Side-chain recognition between a nanobody and a NIPSNAP family protein

The target was a NIPSNAP family protein from Gordonia jinghuaiqii, possibly a single domain of it. Nothing here was measured experimentally: all structures and binding effects were computational predictions.

Target sequence: MIFEIRDYVAVPGKLPALISLFNEVSKPLMGKHELELVTAGMTCIGEDAFNGISYTIRFADLGDLDAKWSAFLSDPVWVTELAARTADGPIVGKMTRRVFDETPFGTIA

Starting nanobody: QVQLQESGGGLVQAGGSLRLSCAASGHRFLVETMGWFRQAPGKEREFVGAISIPLLITSYADSVKDRFTISRDNAKNTVYLEMNNLKPEDTAVYYCAADQDYNPEYGKGLPADYWGQGTQVTVSS

The two are predicted to dock like this:
């Protein structure tokens, strides 16, 4: 199993719009396309506190990650909602990600 | 691994237009952002513009913002650079680059794990 962590920093003043995009669009589409959301949170302490979100998705392997993200990103709902919600400008200022492989540690939980 | 292949370079008159293409192949999940850089003889490589593939956010260097447009064709895994109103100072080797992250601090936020071999653009006066 692998885990992808995505860290987003909102455009200044756009954190509510980013959270709304995640809750109203991203989460339902993750369910539809079987992207297993493990955690989600708003940054409370540290760099970009109260201006970012982070979430983790679990995949079987890199092929599973590629297939499921491809399906998500090509969904007409994603394309339409993203365009509508960013009509006045972007809401994401920066995104970083890492993919972790659990294999060297075995099953932890 | 991601492989990037540029095409569409050539010689063009000042005031003319040219479209560059960059096709990406291999492990596409490694690509969040695709961008363009250029390097003129004797100068450092400079940022031209970038697009976040999933977020459809484009960014440009100030020197090209009103003249260059980046677009994508998801079906072909291809990003385009449309260059209009070309000037002699746009003469350079143009490089396609790809990155797993998105960072709009231009030139700083595209660490460019993957680079194409470059395509020459020459603008005659």
């Amino acid at each position: 199993m692998i885990f992808e962590i995505r860290d987003y920093v909102a455009v200044p003043g756009k954190l509510p719009a980013l959270i709304s995009l995640f809750n109203e669009v991203s989460k339902p589409l993750m369910g539809k396309h079987e992207l297993e959301l493990v955690t989600a949170g708003m940054t409370c302490i540290g760099e970009d506190a109260f201006n970012g979100i982070s979430y983790t998705i679990r995949f079987a392997d890199l092929g599973d990650l590629d297939a499921k993200w491809s399906a998500f990103l090509s969904d007409p709902v994603w394309v339409t909602e993203l365009a509508a919600r960013t009509a006045d400008g972007p809401i994401v200022g920066k995104m970083t990600r890492r993919v972790f492989d659990e294999t060297p540690f075995g099953t932890i939980a | 691994q991601v492989q990037l292949q540029e095409s569409g370079g050539g010689l063009v008159q000042a005031g003319g237009s040219l479209r560059l293409s960059c096709a990406a192949s291999g492990h596409r999940f490694l690509v969040e952002t695709m961008g363009w850089f250029r390097q003129a003889p004797g100068k450092e490589r400079e940022f031209v513009g970038a697009i976040s593939i999933p977020l459809l956010i484009t960014s440009y260097a100030d020197s090209v913002k009103d003249r260059f447009t980046i677009s994508r064709d998801n079906a072909k895994n291809t990003v385009y650079l449309e260059m209009n109103n070309l000037k002699p100072e746009d003469t350079a080797v143009y490089y396609c680059a790809a990155d797993q992250d998105y960072n709009p601090e231009y030139g700083k936020g595209l660490p460019a794990d993957y680079w194409g071999q470059g395509t020459q653009v020459t603008v005659s006066s």

Residues are numbered sequentially along each chain, without an antibody numbering scheme. The starting design engaged the target with all three binding loops. In CDR1, Phe29 rested on the target's helical Leu62 and Asp66 and made a backbone hydrogen bond to its Arg97, while Glu32 paired with the target's Arg6 and touched its Met95. In CDR2, Pro54 met the target's Leu73 and Trp78, Leu55 its Val92, and Ile57 its Pro90. CDR3 lay along the target strand from Gly93 to Arg97, with the binder's Tyr102 bonded backbone to backbone with Met95. Each step altered the best design so far, called the parent.

Step 1. What changing glutamate 32 to phenylalanine did, in essence, was reduce predicted binding sharply. This CDR1 glutamate had formed a salt bridge with the target's Arg6, and the variant could not be placed reliably. A bulky, uncharged ring was probably a poor neighbour for that arginine. The parent was kept.

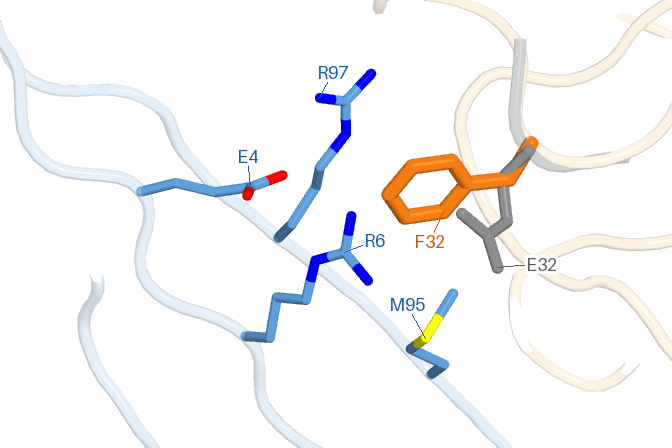
Glutamate 32 to phenylalanine, with the old side chain gray, the new one orange, and the target's Glu4, Arg6, Met95 and Arg97 blue. Throughout, dashed lines are the polar contacts of just the one model drawn; the discussion ignores those that don't recur across predictions.

Step 2. After changing phenylalanine 29 to histidine, leucine 55 to methionine and asparagine 103 to serine, the predicted affinity was lower. In the parent, Phe29 lay against the target's Leu62 and Asp66, Leu55 covered its Val92, and Asn103 only grazed its Lys94. With no dependable model of the new complex, the loss could not be traced to any one substitution, and all were dropped.

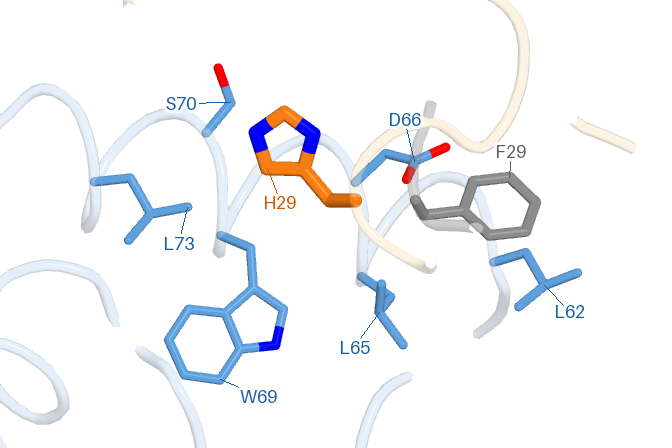
Phenylalanine 29 to histidine, with the target's Leu62, Leu65, Asp66 and Trp69.

Step 3. With tyrosine 102 changed to aspartate, asparagine 103 to aspartate and proline 104 to threonine, the binder was predicted to fall far short of the parent. Tyr102 and Pro104 of CDR3 had both lain against the target's Gly93 and Lys94, and the variant's position was uncertain. Removing both rings may have weakened the fit along the strand, though the individual effects were not separated. The parent stood.

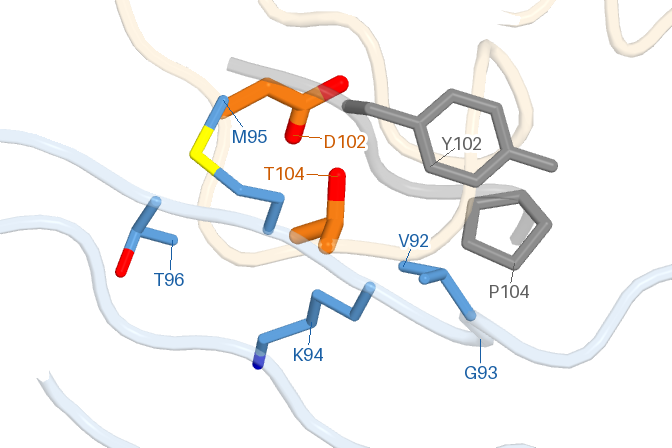
Tyrosine 102 to aspartate and proline 104 to threonine, laid onto the earlier design's pose, with target residues Val92 to Thr96.

Step 4. Changing asparagine 103 to glutamate essentially left predicted binding as it was. The longer side chain settled against the target's Lys94, which the asparagine had only brushed. An acid beside a lysine is reasonable chemistry, but no salt bridge appeared, and the substitution was not retained.

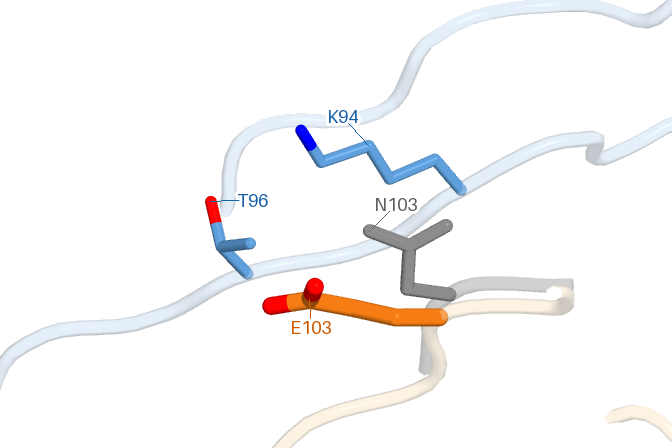
Asparagine 103 to glutamate, with the target's Lys94 and Thr96.

Step 5. After changing leucine 30 to tyrosine, the computed affinity was lower. This CDR1 leucine had made only marginal contact with the target's Arg97, and the variant found no convincing placement. The larger ring may have been hard to accommodate, but the contacts did not settle the cause. Leucine stayed.

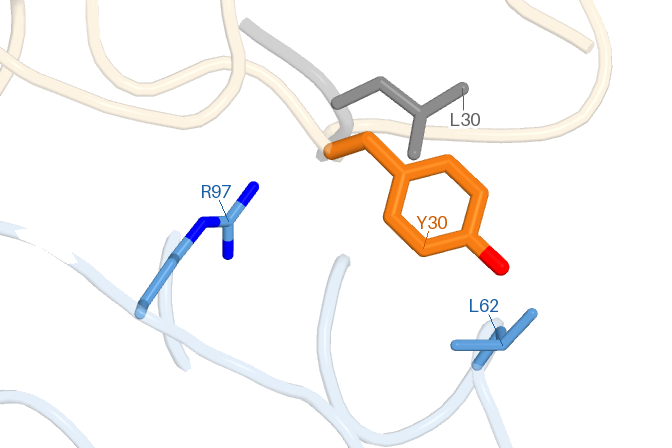
Leucine 30 to tyrosine, with the target's Leu62 and Arg97.

Step 6. With aspartate 101 changed to glutamate and proline 104 to glutamate, the binder was predicted to outbind the parent. Glu101 stayed against the target's Thr96, although the hydrogen bonds from binder residues 100 and 101 to the Arg97 backbone were lost. Glu104 gained a backbone-to-backbone bond with the target's Gly93, and the binder's Tyr102 reached its Val92. Proline lacks an amide hydrogen, so replacing it may have let CDR3 pair further along the strand. Neither substitution could be credited alone, and both were carried forward.

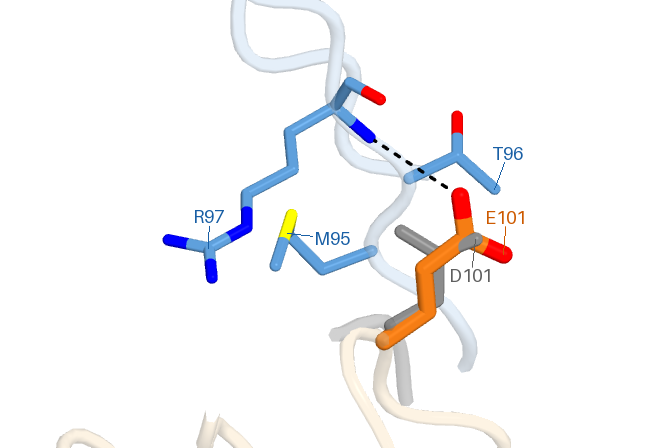
Aspartate 101 to glutamate, with the target's Met95, Thr96 and Arg97.

Step 7. The effect of changing leucine 55 to threonine and tyrosine 102 to histidine was to cut predicted binding severely. Leu55 and Tyr102 had both touched the target's Val92, and the tyrosine also lay along the adjoining strand. No trustworthy complex emerged. Smaller, more polar side chains plausibly covered this surface less well, though either substitution could have been responsible. Both were discarded.

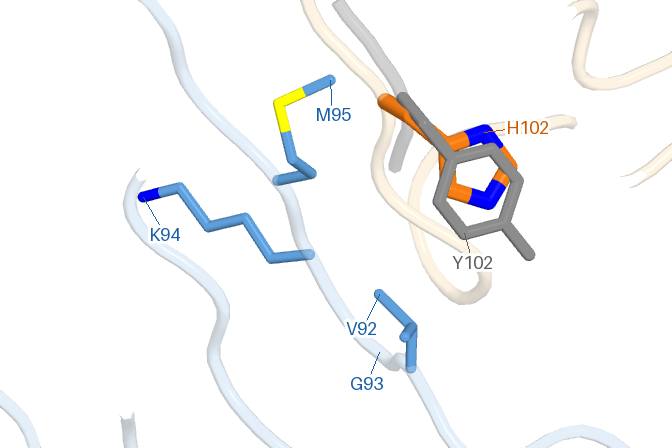
Tyrosine 102 to histidine, with target residues Val92 to Met95.

Step 8. After changing proline 54 to leucine, the predicted affinity was much higher. The CDR2 proline had touched the target's Leu73 and made a backbone hydrogen bond to its Trp78. Leucine preserved both interactions and extended into the aromatic cluster of Tyr8, Phe72 and Trp78, probably filling hydrophobic space that the compact proline could not reach. The binder's framework residues Arg72 and Asn74 also gained hydrogen bonds to the target's Leu73 and Ser74, respectively. This design became the parent.

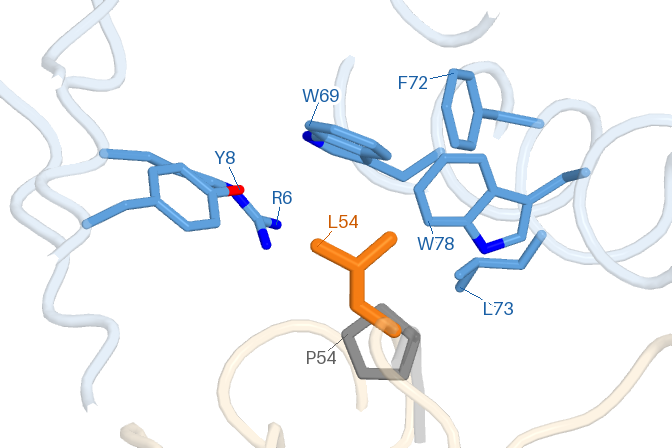
Proline 54 to leucine, with the target's Tyr8, Phe72, Leu73 and Trp78.

Step 9. With phenylalanine 29 changed to asparagine, leucine 55 to proline and asparagine 103 to serine, the binder was expected to underperform the parent badly. Asn29 left the target's Leu62 and Leu65 and hydrogen-bonded to its Asp66 and Ser70, while Ser103 hardly met the strand. Pro55 still touched the target's Val92, but the neighbouring Leu54 lost its contact with the target's Phe72 and its bond to Trp78. The new polar bonds may have been outweighed by a disturbed CDR2. The variant was set aside.

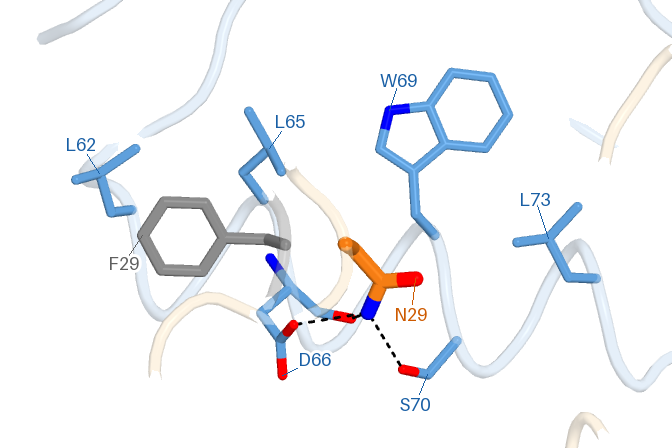
Phenylalanine 29 to asparagine, with the target's Leu62, Leu65, Asp66, Trp69 and Ser70.

Step 10. What changing glutamine 100 to tyrosine and tyrosine 102 to valine did was lower predicted binding greatly. Tyr100 leaned on the target's Arg97 more than the glutamine had. Val102 kept the backbone bond to the target's Met95 and touched that residue, but no longer covered Gly93 and Lys94. Elsewhere, the binder's Phe29 shifted along the helix and Leu54 lost the target's Tyr8. Backbone pairing alone therefore seemed insufficient, although the substitutions were not tested apart. Neither was kept.

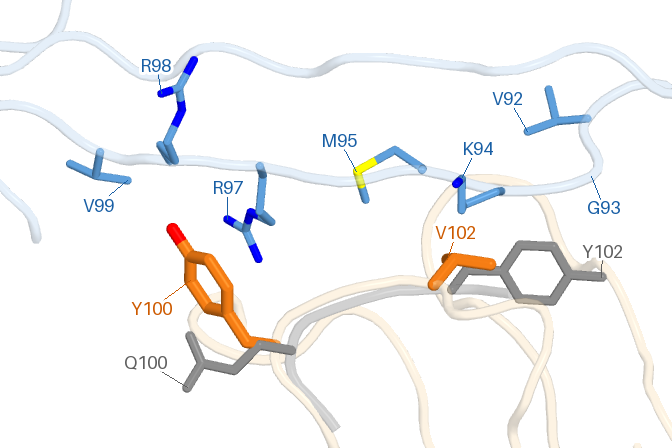
Glutamine 100 to tyrosine and tyrosine 102 to valine, with the target's Gly93, Lys94, Met95 and Arg97.

Step 11. After changing leucine 55 to valine, the modelled affinity was far lower. Valine still touched the target's Val92, but the binder's Leu54 lost its bond to the target's Trp78, and the framework bonds to Leu73 and Ser74 disappeared. A new bond from the binder's Glu101 to the target's Arg97 backbone did not compensate. Leucine's particular length and shape probably helped seat the whole of CDR2, which would also fit the losses in steps 2, 7 and 9. Leu55 remained.

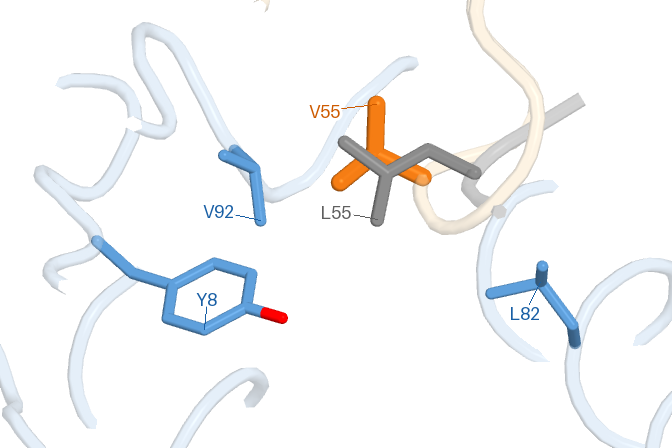
Leucine 55 to valine, with the target's Tyr8, Leu82 and Val92.

Step 12. With glutamate 104 changed to threonine, the binder was predicted to trail the parent. Threonine kept the backbone pairing with the target's Gly93 and added a side-chain hydrogen bond to it, while the distant framework bonds to the target's Leu73 and Ser74 lapsed. The local contacts did not explain the decline. Glutamate's charge may have suited the vicinity of the target's Lys94, though no salt bridge was seen. The parent was unchanged.

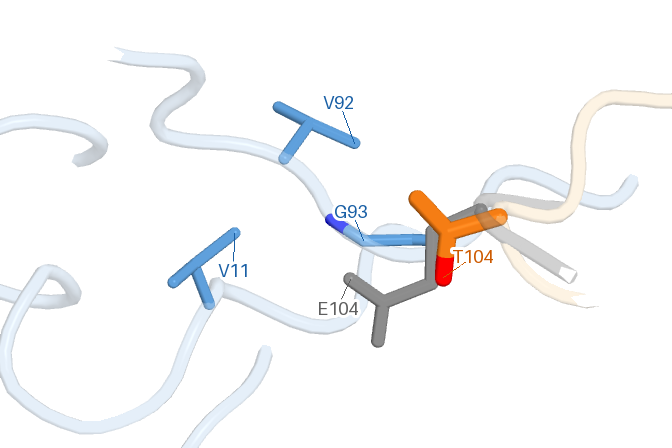
Glutamate 104 to threonine, with the target's Val11, Val92 and Gly93.

Step 13. Changing phenylalanine 29 to leucine and leucine 30 to isoleucine left predicted binding about where it was. Leu29 gave up the target's Leu62 and Leu65 for Trp69, Ser70 and Leu73, and added a backbone bond to Asp66. Ile30 bonded through its backbone to the target's Arg97, and the binder's His27 took over the contact with Leu62. CDR1 seemed able to rearrange at little cost, but the pair was not adopted.

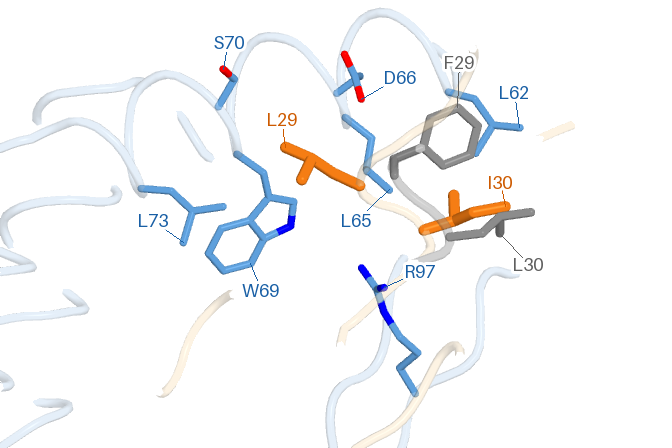
Phenylalanine 29 to leucine and leucine 30 to isoleucine, with the target's Leu62, Asp66, Trp69 and Arg97.

Step 14. After changing arginine 28 to proline, phenylalanine 29 to alanine and asparagine 103 to aspartate, the predicted affinity was higher. Pro28 forfeited the arginine's salt bridge to the target's Asp66, but Ala29 made backbone bonds to both Asp66 and Arg97. The binder's His27 met the target's Leu62 and hydrogen-bonded to its Asp66, while Asp103 settled against its Lys94. A stiffer, less bulky CDR1 may have fitted the helix more closely, although no substitution was isolated. All three passed into the new parent.

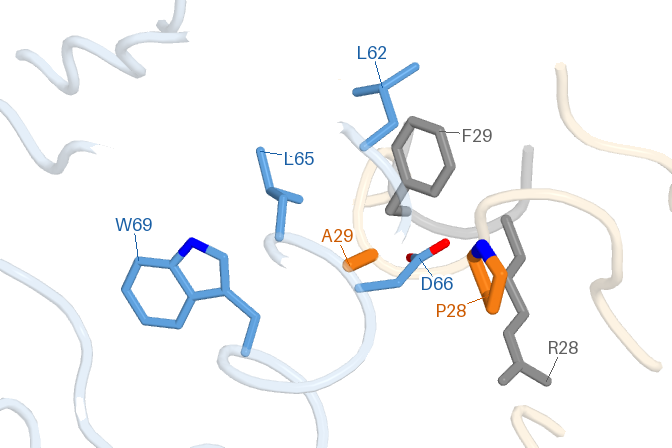
Arginine 28 to proline and phenylalanine 29 to alanine, with the target's Leu62, Leu65, Asp66 and Trp69.

Step 15. With alanine 112 changed to tyrosine, the binder was predicted roughly to match the parent. Neither side chain at this CDR3 position made lasting contact with the target, which probably explains why the added bulk mattered little. Some CDR1 and framework contacts were exchanged without net benefit, and alanine was retained.

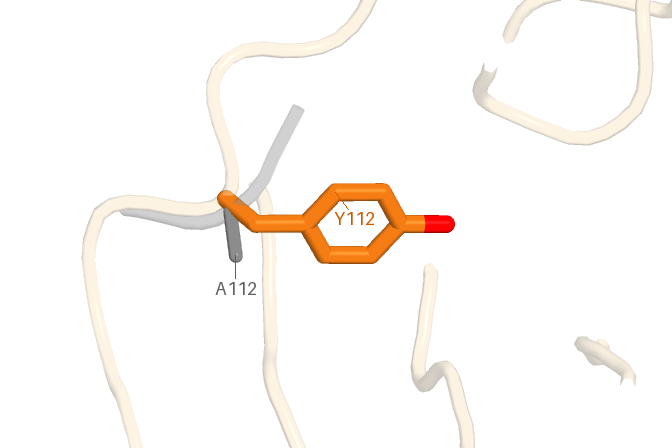
Alanine 112 to tyrosine, with no target residue close enough to be drawn.

Step 16. What changing glutamate 32 to aspartate did was strengthen predicted binding. In this parent, Glu32 no longer showed its salt bridge to the target's Arg6, and both acids simply rested on its Met95. The binder's Arg72 regained its bond to the target's Leu73, while a few other contacts lapsed. The shorter acid may have fitted better while keeping a negative charge near Arg6, but the contacts gave no clear explanation. The substitution was kept.

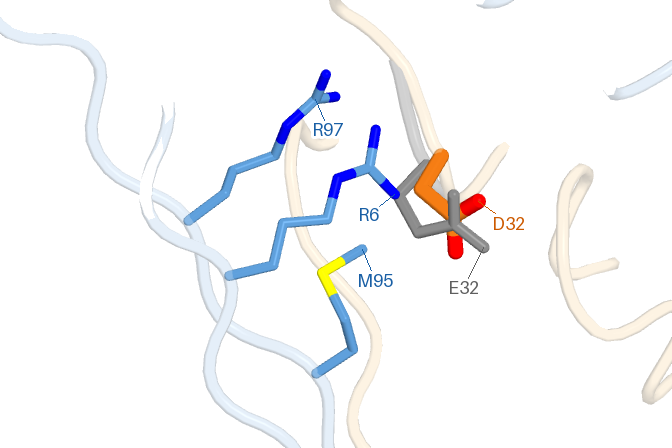
Glutamate 32 to aspartate, with the target's Arg6, Met95 and Arg97.

The best design overall came from step 16 and carried the substitutions Pro28, Ala29, Asp32, Leu54, Glu101, Asp103 and Glu104. Its interface was modelled with confidence, and it was predicted to bind far better than the start.

Final nanobody: QVQLQESGGGLVQAGGSLRLSCAASGHPALVDTMGWFRQAPGKEREFVGAISILLLITSYADSVKDRFTISRDNAKNTVYLEMNNLKPEDTAVYYCAADQEYDEEYGKGLPADYWGQGTQVTVSS

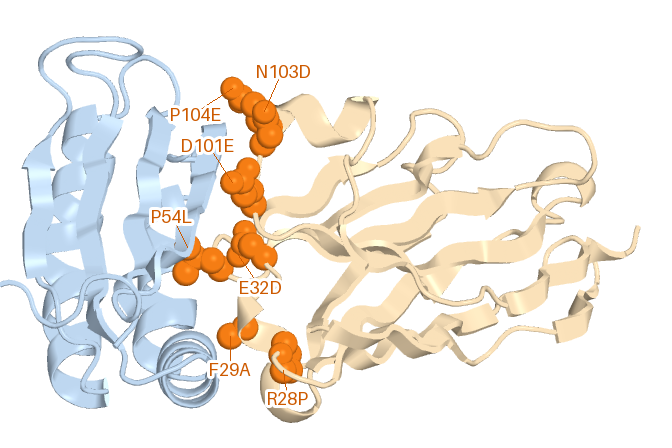
The whole final complex, with the target pale blue, the binder pale orange, and side chains that differ from the start as orange spheres.

The predictions favored a binder that combined hydrophobic packing in CDR2 with backbone pairing in CDR3. Leucine at binder position 54, against the target's Tyr8, Leu73 and Trp78, gave the largest gain, and leucine at 55 was preferred over the target's Val92. Along the target strand from Gly93 to Arg97, the favored arrangement was Tyr102 flanked by acidic residues, with glutamate preferred to threonine at 104. In CDR1, the models favored a short acid at 32 and backbone bonds from position 29 to the target's Asp66 and Arg97, for which alanine sufficed alongside Pro28.

The predictions argued against aromatic bulk at binder positions 30 and 32 and against shortening Leu55. Replacing Tyr102 also looked costly, although it was only tried with other substitutions. Added hydrogen bonds did not by themselves raise predicted affinity, nor did a larger side chain at position 112, away from the interface.